The target is a SAP domain-containing protein from Sulfurovum, or possibly one domain of it.

Target sequence: MFRVKCKFTTPKGSLKGGSVVDQKELDKHFSKKEQESFIGDGLIVPIVIGDAPKADHAWRTLEELLDTEDKNDLRVPEIDTILEHYGLDKTGNKAEKVNRIDLFEEALDSDISELDDAMLLKVAAYCKVDTALEREEMVEAVEEALGGITDEASS

Starting binder sequence: SRLRKKLSPSVLKKIKKINREMKKLMNEVLKSKIFSKKDKKLLAYWYNELMKKPPKSAHQQRRRLAELKRYIKMFKNGIIMEPYKD

All structures and outcomes described here are computed predictions, and none has been tested by experiment.

The first mutant carries p.Ile18Leu, and its predicted binding is on a par with that of the starting design. In the binder's first helix, Ile18 rests against target Ile149, whereas leucine, which branches farther from the backbone, only grazes it. This hydrophobic contact seems to contribute little. The starting design remains the incumbent, the best design so far and the basis of the next mutant.

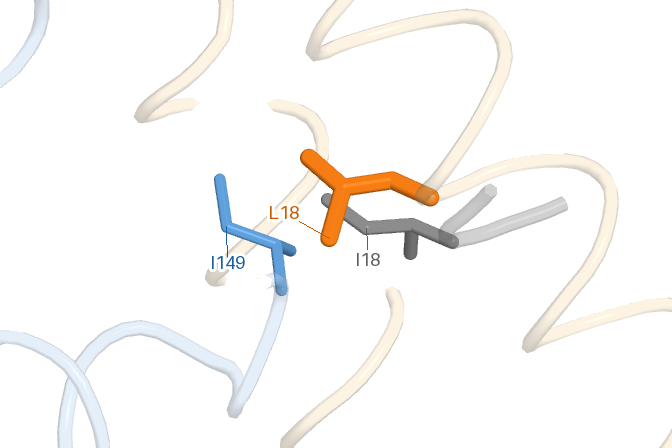
The p.Ile18Leu site beside target Ile149, with the old side chain in gray, the new one in orange and the target in blue. In every panel, a dashed line is a polar contact in that particular model; a bond that most other predictions lack is treated as absent in the text.

In the p.Arg62His mutant, the modelled association with the target is stronger than in the incumbent. Arg62, in the binder's third helix, lies against target Leu146 and hydrogen-bonds to its backbone. Histidine keeps the packing but bonds to the backbone of target Ala145 instead. A compact ring may suit this uncharged helix end better than a long, flexible cation. Elsewhere, binder Glu67 moves away from the like-charged target Glu63, while binder Arg70 loses its salt bridge to target Asp41. The mutant becomes the incumbent.

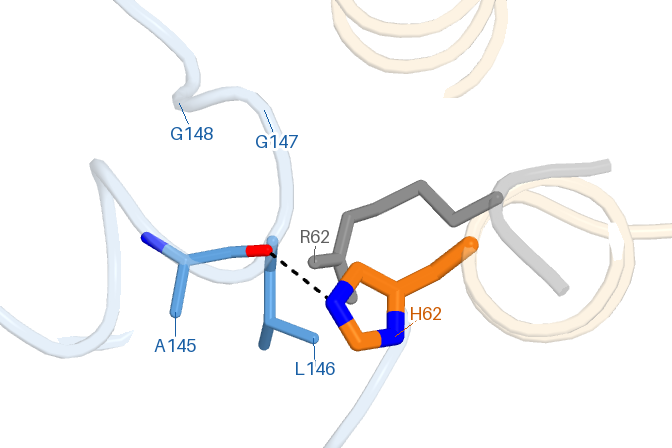
The p.Arg62His replacement with target Ala145, Leu146, Gly147 and Gly148.

The predicted effect of p.Asn77Arg on binding is neutral. Near the end of the third helix, Asn77 hardly reaches target Pro11, while arginine forms a salt bridge with target Glu34. The Arg70 bridge returns and binder Glu21 meets target Ile149, but Glu67 again approaches target Glu63. That repulsion may offset the gains, or an exposed ion pair may simply be worth little. Asn77 is retained.

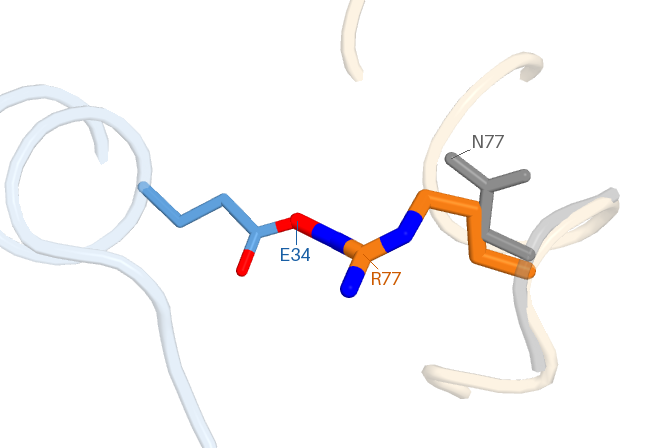
The p.Asn77Arg replacement with target Glu34.

The computed consequence of p.Val11Phe is weakened binding. Val11, in the first helix, sits against target Asp109, but phenylalanine finds no lasting contact with the target. Binder His62 also loses its packing on target Leu146, and the Glu67 repulsion and Arg70 bridge both reappear. The ring is probably too bulky for this position and disturbs the fit nearby. The replacement is discarded.

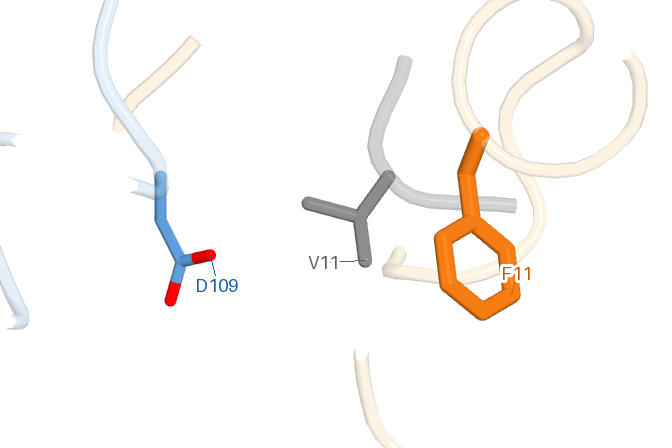
The p.Val11Phe replacement with target Asp109.

Binding after p.Glu82Arg is predicted to be far weaker. Glu82 belongs to the binder's short strand, where it pairs backbone to backbone with target Lys7 and also packs against that residue. The mutant has no reliably placed complex, so its contacts cannot be read. Putting a positive charge beside a lysine, in place of a negative one, is a plausible cause. The incumbent stands.

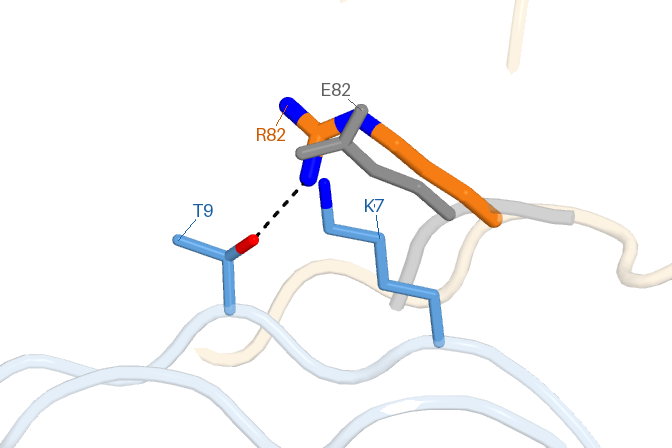
The p.Glu82Arg replacement with target Lys7 and Thr9.

When p.Tyr71Asn and p.Met81Glu are examined together, the result is a large predicted loss relative to the incumbent. Tyr71, in the third helix, contacts and hydrogen-bonds to target Asp41, and Met81, in the strand, nestles among target Cys6, Phe8 and Phe38. No dependable binding arrangement emerges for the mutant. Burying a carboxylate in that hydrophobic patch should be costly, and asparagine lacks the reach of tyrosine, but the two effects cannot be separated. Neither replacement is kept.

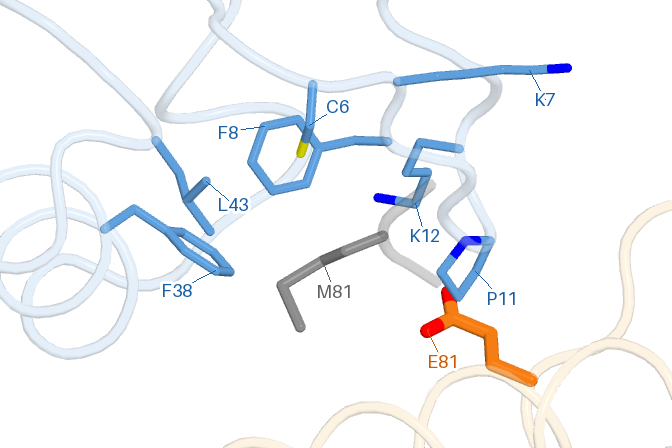
The p.Met81Glu replacement, with the mutant overlaid on the earlier design's pose, among target residues including Cys6, Phe8, Phe38 and Leu43.

In the mutant combining p.Met74Arg and p.Ile79His, the modelled association is far weaker than in the incumbent. Met74 of the third helix covers target Glu34 and Phe38, while Ile79, in the loop before the strand, lies against target Thr10 and Phe30. The mutant cannot be positioned on the target with confidence. Each replacement sets a more polar group where a nonpolar one met a phenylalanine, so either or both could be responsible. Both are dropped.

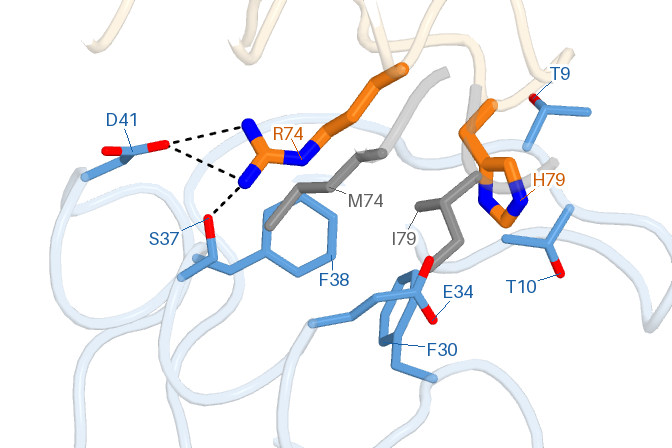
The p.Met74Arg and p.Ile79His replacements with target residues including Thr10, Phe30, Glu34 and Phe38.

Judged against the incumbent, p.Ile80Gln has a neutral effect on predicted binding. This strand residue hydrogen-bonds to target Thr9 through the two backbones, and glutamine does so just as isoleucine does, which probably explains the tolerance. Binder Arg70 trades its hydrogen bond to target Ser37 for a salt bridge to target Asp41, and binder Tyr71 loses its hydrogen bond to that aspartate. Ile80 stays.

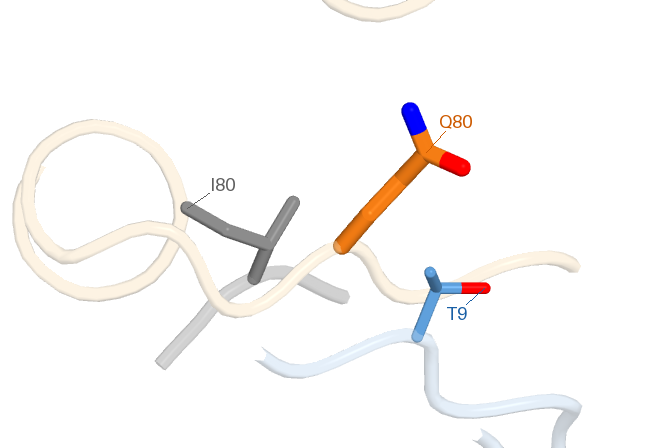
The p.Ile80Gln replacement with target Thr9.

The computed consequence of p.Glu67Arg is strengthened binding. In the third helix, Glu67 presses against target Asp41, bringing two negative charges together. Arginine keeps the packing and forms salt bridges with target Asp41 and Glu63. Turning repulsion into attraction is the likely source of the gain. The Arg70 bridge to Asp41 also returns, although it has done so in earlier mutants without any improvement. This mutant is the new incumbent.

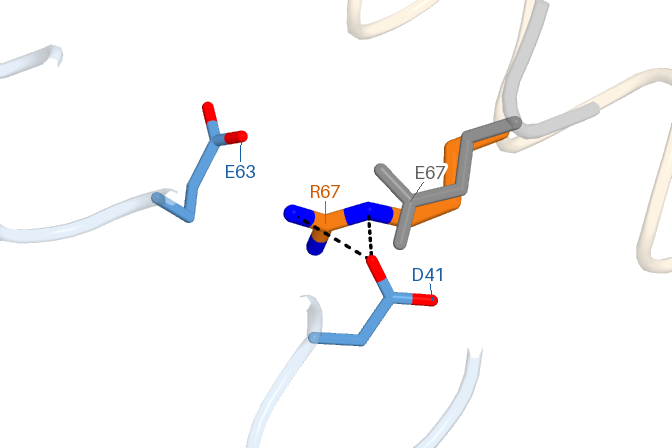
The p.Glu67Arg replacement with target Asp41 and Glu63.

Binding after p.Ser57Asn and p.Glu82Tyr is predicted to be far weaker. In the loop before the third helix, Asn57 sits closer against target Asp109 than serine does. Tyr82 keeps its contacts with target Lys7, packs against target Phe8 and Thr9, and hydrogen-bonds to the latter. Elsewhere, binder Lys56 nears the like-charged target Lys71, binder His59 loses contacts with target Glu105 and Asp109, and binder Arg63 loses its bridge to target Asp67.

The added contacts alone would not suggest such a loss. Both replacements tried at position 82 remove a negative charge beside Lys7, which may matter, but Asn57 could also be unsettling its neighbours. The incumbent is unchanged.

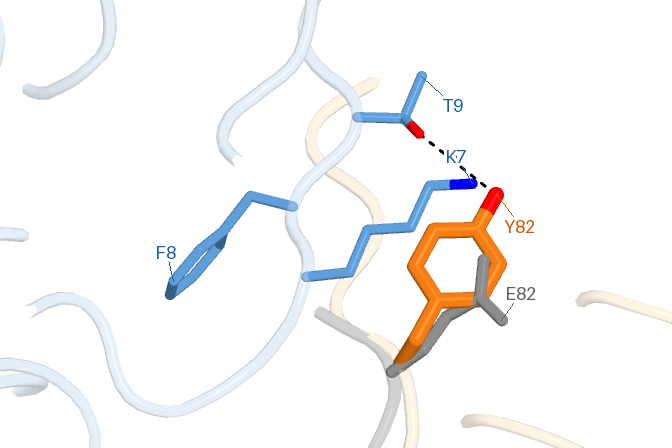
The p.Glu82Tyr replacement with target Lys7, Phe8 and Thr9.

When p.Val11Thr and p.Met74Tyr are examined together, the result is a predicted gain over the incumbent. Threonine is close to valine in size and, like valine in this incumbent, only brushes target Asp109. Tyr74 gives up the methionine's contact with target Glu34, keeps the one with Phe38 and adds a hydrogen bond to Ser37. A ring tipped with a hydroxyl seems well matched to an aromatic surface with a polar rim, though neither replacement is tested alone. Both are carried forward.

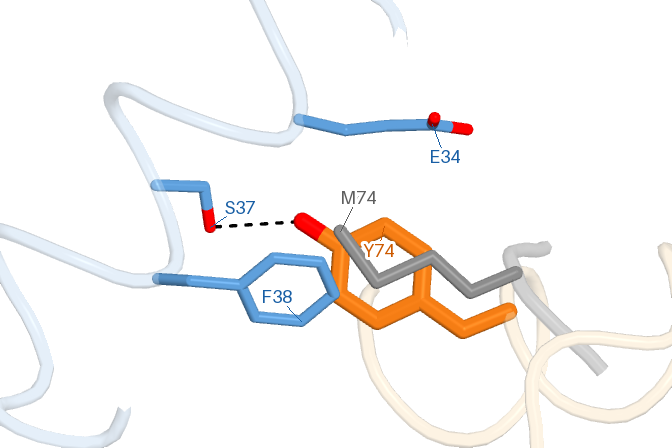
The p.Met74Tyr replacement with target Glu34, Ser37 and Phe38.

With p.Asn27Lys and p.Lys56His, the modelled association is about as strong as in the incumbent. Position 27, in the first helix, has no persistent target contact with either side chain. In the loop, His56 reproduces the lysine's hydrogen bond to the backbone of target Asp67 and its packing against target Glu69, so a full positive charge appears unnecessary there. Neither replacement is adopted.

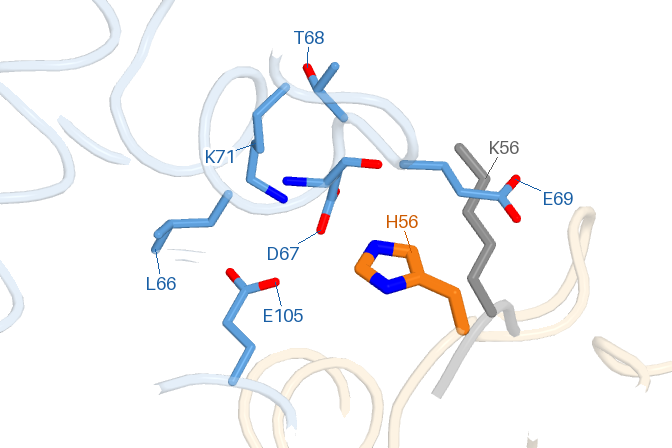
The p.Lys56His replacement with target residues including Asp67, Thr68, Glu69 and Lys71.

The joint effect of p.Arg2Asn and p.His59Arg on predicted binding is neutral. Position 2, in the N-terminal loop, has no stable hold on the target before or after. His59, early in the third helix, packs against target Glu105 and Leu108 and makes a backbone hydrogen bond to Asp109. Arginine forms salt bridges with both acids but gives up the leucine contact and the backbone bond, and binder Lys14 loses its hydrogen bond to the Asp109 backbone. Gains and losses may cancel, and the incumbent stands.

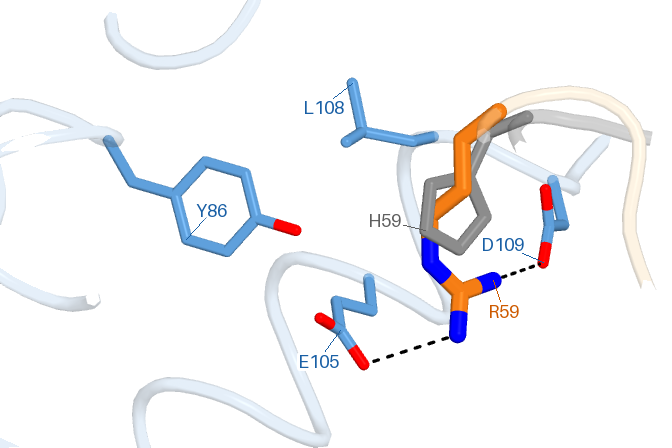
The p.His59Arg replacement with target Tyr86, Glu105, Leu108 and Asp109.

The computed consequence of p.Leu42Pro is weakened binding. Neither residue makes sustained contact with the target, but the position lies in the binder's second helix, where proline cannot donate a backbone hydrogen bond. A distorted scaffold is therefore a reasonable inference. The interface does shift: binder Met81 leaves target Cys6, while binder Tyr71 and Tyr74 settle against target Asp41 and Glu34, respectively. Leu42 is retained.

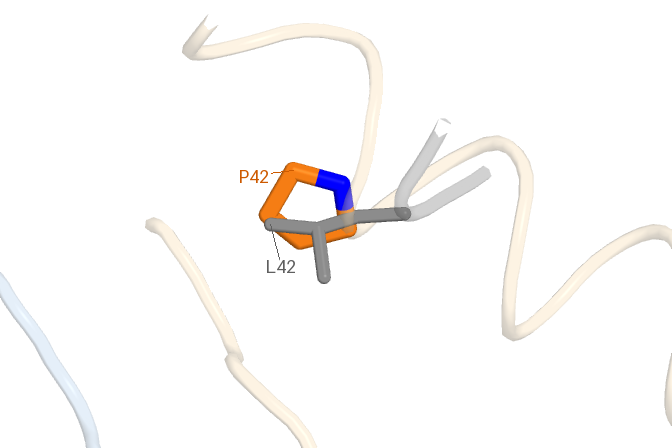
The p.Leu42Pro site, with no target residue near enough to be drawn.

Binding after p.Lys13Ala is predicted to be essentially the same. Lys13, in the first helix, does not consistently engage the target, and neither does alanine. Since alanine is readily accommodated in helices, there is probably little to lose or gain. The incumbent keeps its lysine.

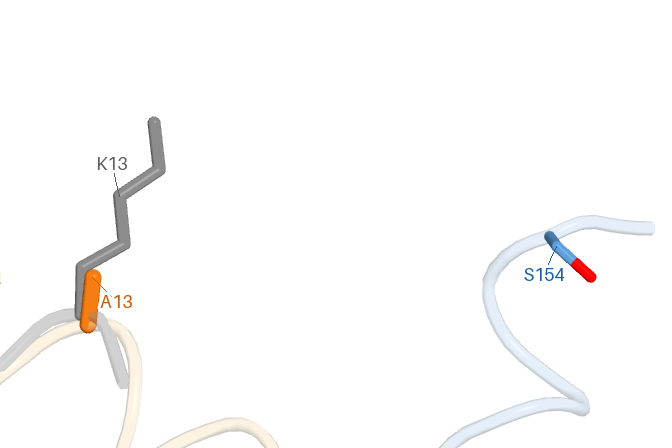
The p.Lys13Ala replacement with target Ser154.

When p.Arg2Lys is examined, the result is predicted parity with the incumbent. Neither cation holds a target contact from the N-terminal loop, and the bond from binder Lys14 to the backbone of target Asp109 lapses without evident cost. As with the earlier asparagine, the side chain here seems to matter little. Arg2 remains.

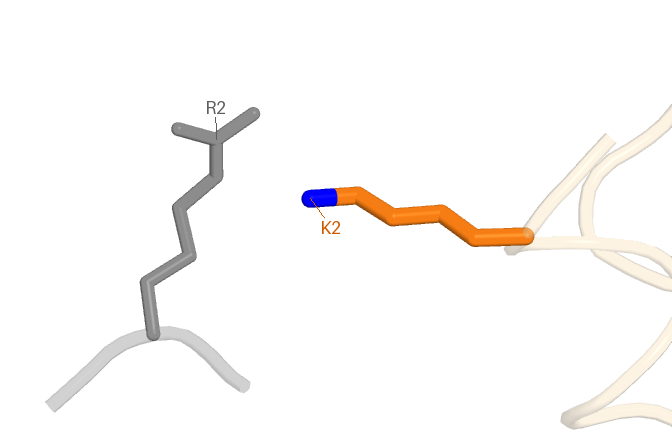
The p.Arg2Lys site, with the old binder overlaid on the new pose and no target residue near enough to be drawn.

In the p.Gln60Arg mutant, the modelled association is about as strong as in the incumbent. Gln60, in the third helix, hydrogen-bonds to target Asp67, whereas arginine bridges to target Glu63 and Asp67 and lies against Leu66. Binder His59 gains a hydrogen bond to target Tyr126, but binder Arg63 loses its bridge to Asp67 and binder Lys14 its bond to the Asp109 backbone. The new arginine may merely take over a partner from its neighbour, and it is not kept.

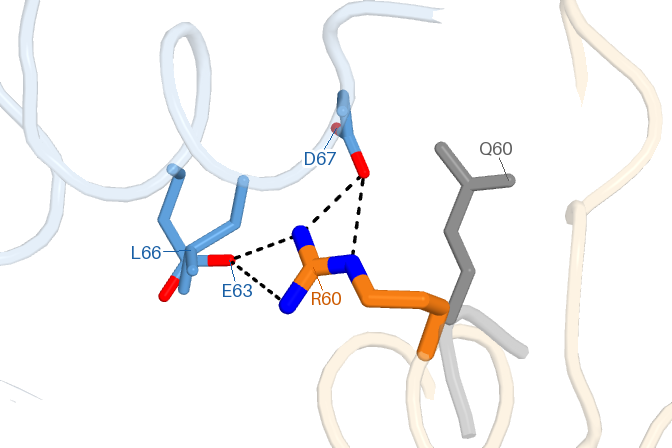
The p.Gln60Arg replacement with target Glu63, Leu66 and Asp67.

The predicted effect of p.Gly78Ser is neutral. In the loop leading to the strand, Gly78 skims target Thr9, Thr10 and Pro11, while serine packs against Pro11. There appears to be room for a small side chain but little reward for it, and the incumbent is retained.

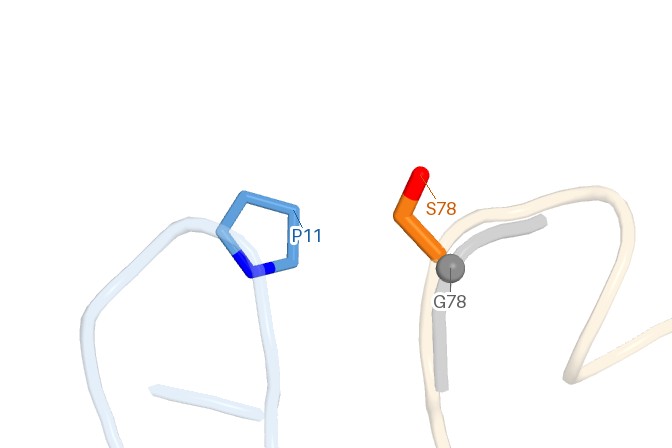
The p.Gly78Ser replacement with target Pro11.

The best design overall thus carries p.Val11Thr, p.Arg62His, p.Glu67Arg and p.Met74Tyr. It is predicted to bind far better than the starting design, with a confidently modelled interface.

Final binder sequence: SRLRKKLSPSTLKKIKKINREMKKLMNEVLKSKIFSKKDKKLLAYWYNELMKKPPKSAHQQHRRLARLKRYIKYFKNGIIMEPYKD

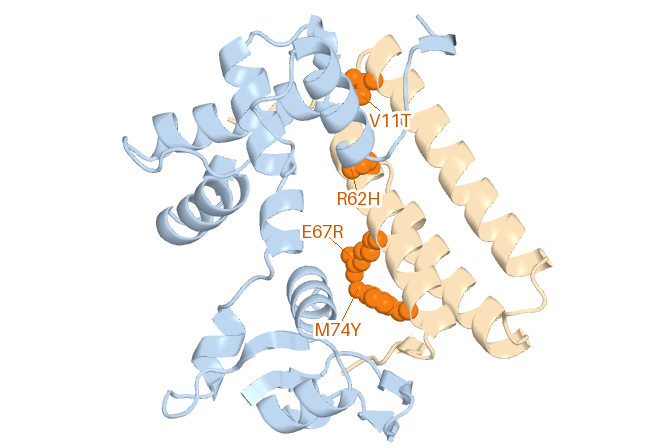
The whole final complex, with the target in pale blue, the binder in pale orange and the side chains that differ from the start as orange spheres.

The predictions favor a binder whose third helix answers the target's acidic surface. Arg67 and Arg70 pair with target Asp41, Arg63 pairs with target Glu63 and Asp67, and a compact histidine at position 62 meets target Leu146. Binder Tyr71 and Tyr74 combine packing on target Leu43 and Phe38 with hydrogen bonds to Asp41 and Ser37, respectively. Relieving the repulsion at position 67 helps, whereas extra salt bridges from positions 59, 60 and 77 bring no clear predicted benefit.

The predictions also favor a short strand paired with target Lys7 and Thr9, with hydrophobic Ile79 and Met81 against the target's phenylalanines and glutamate at position 82. Position 80 works through its backbone and accepts a polar side chain, while position 11 appears to need a small one. The changes to avoid are an acid at position 67, arginine at 82, a bulky ring at 11 and proline within the second helix. On the less certain evidence of paired replacements, the predictions also disfavor charged or strongly polar residues at 74, 79 and 81, a short side chain at 71, and the combination of Asn57 with Tyr82.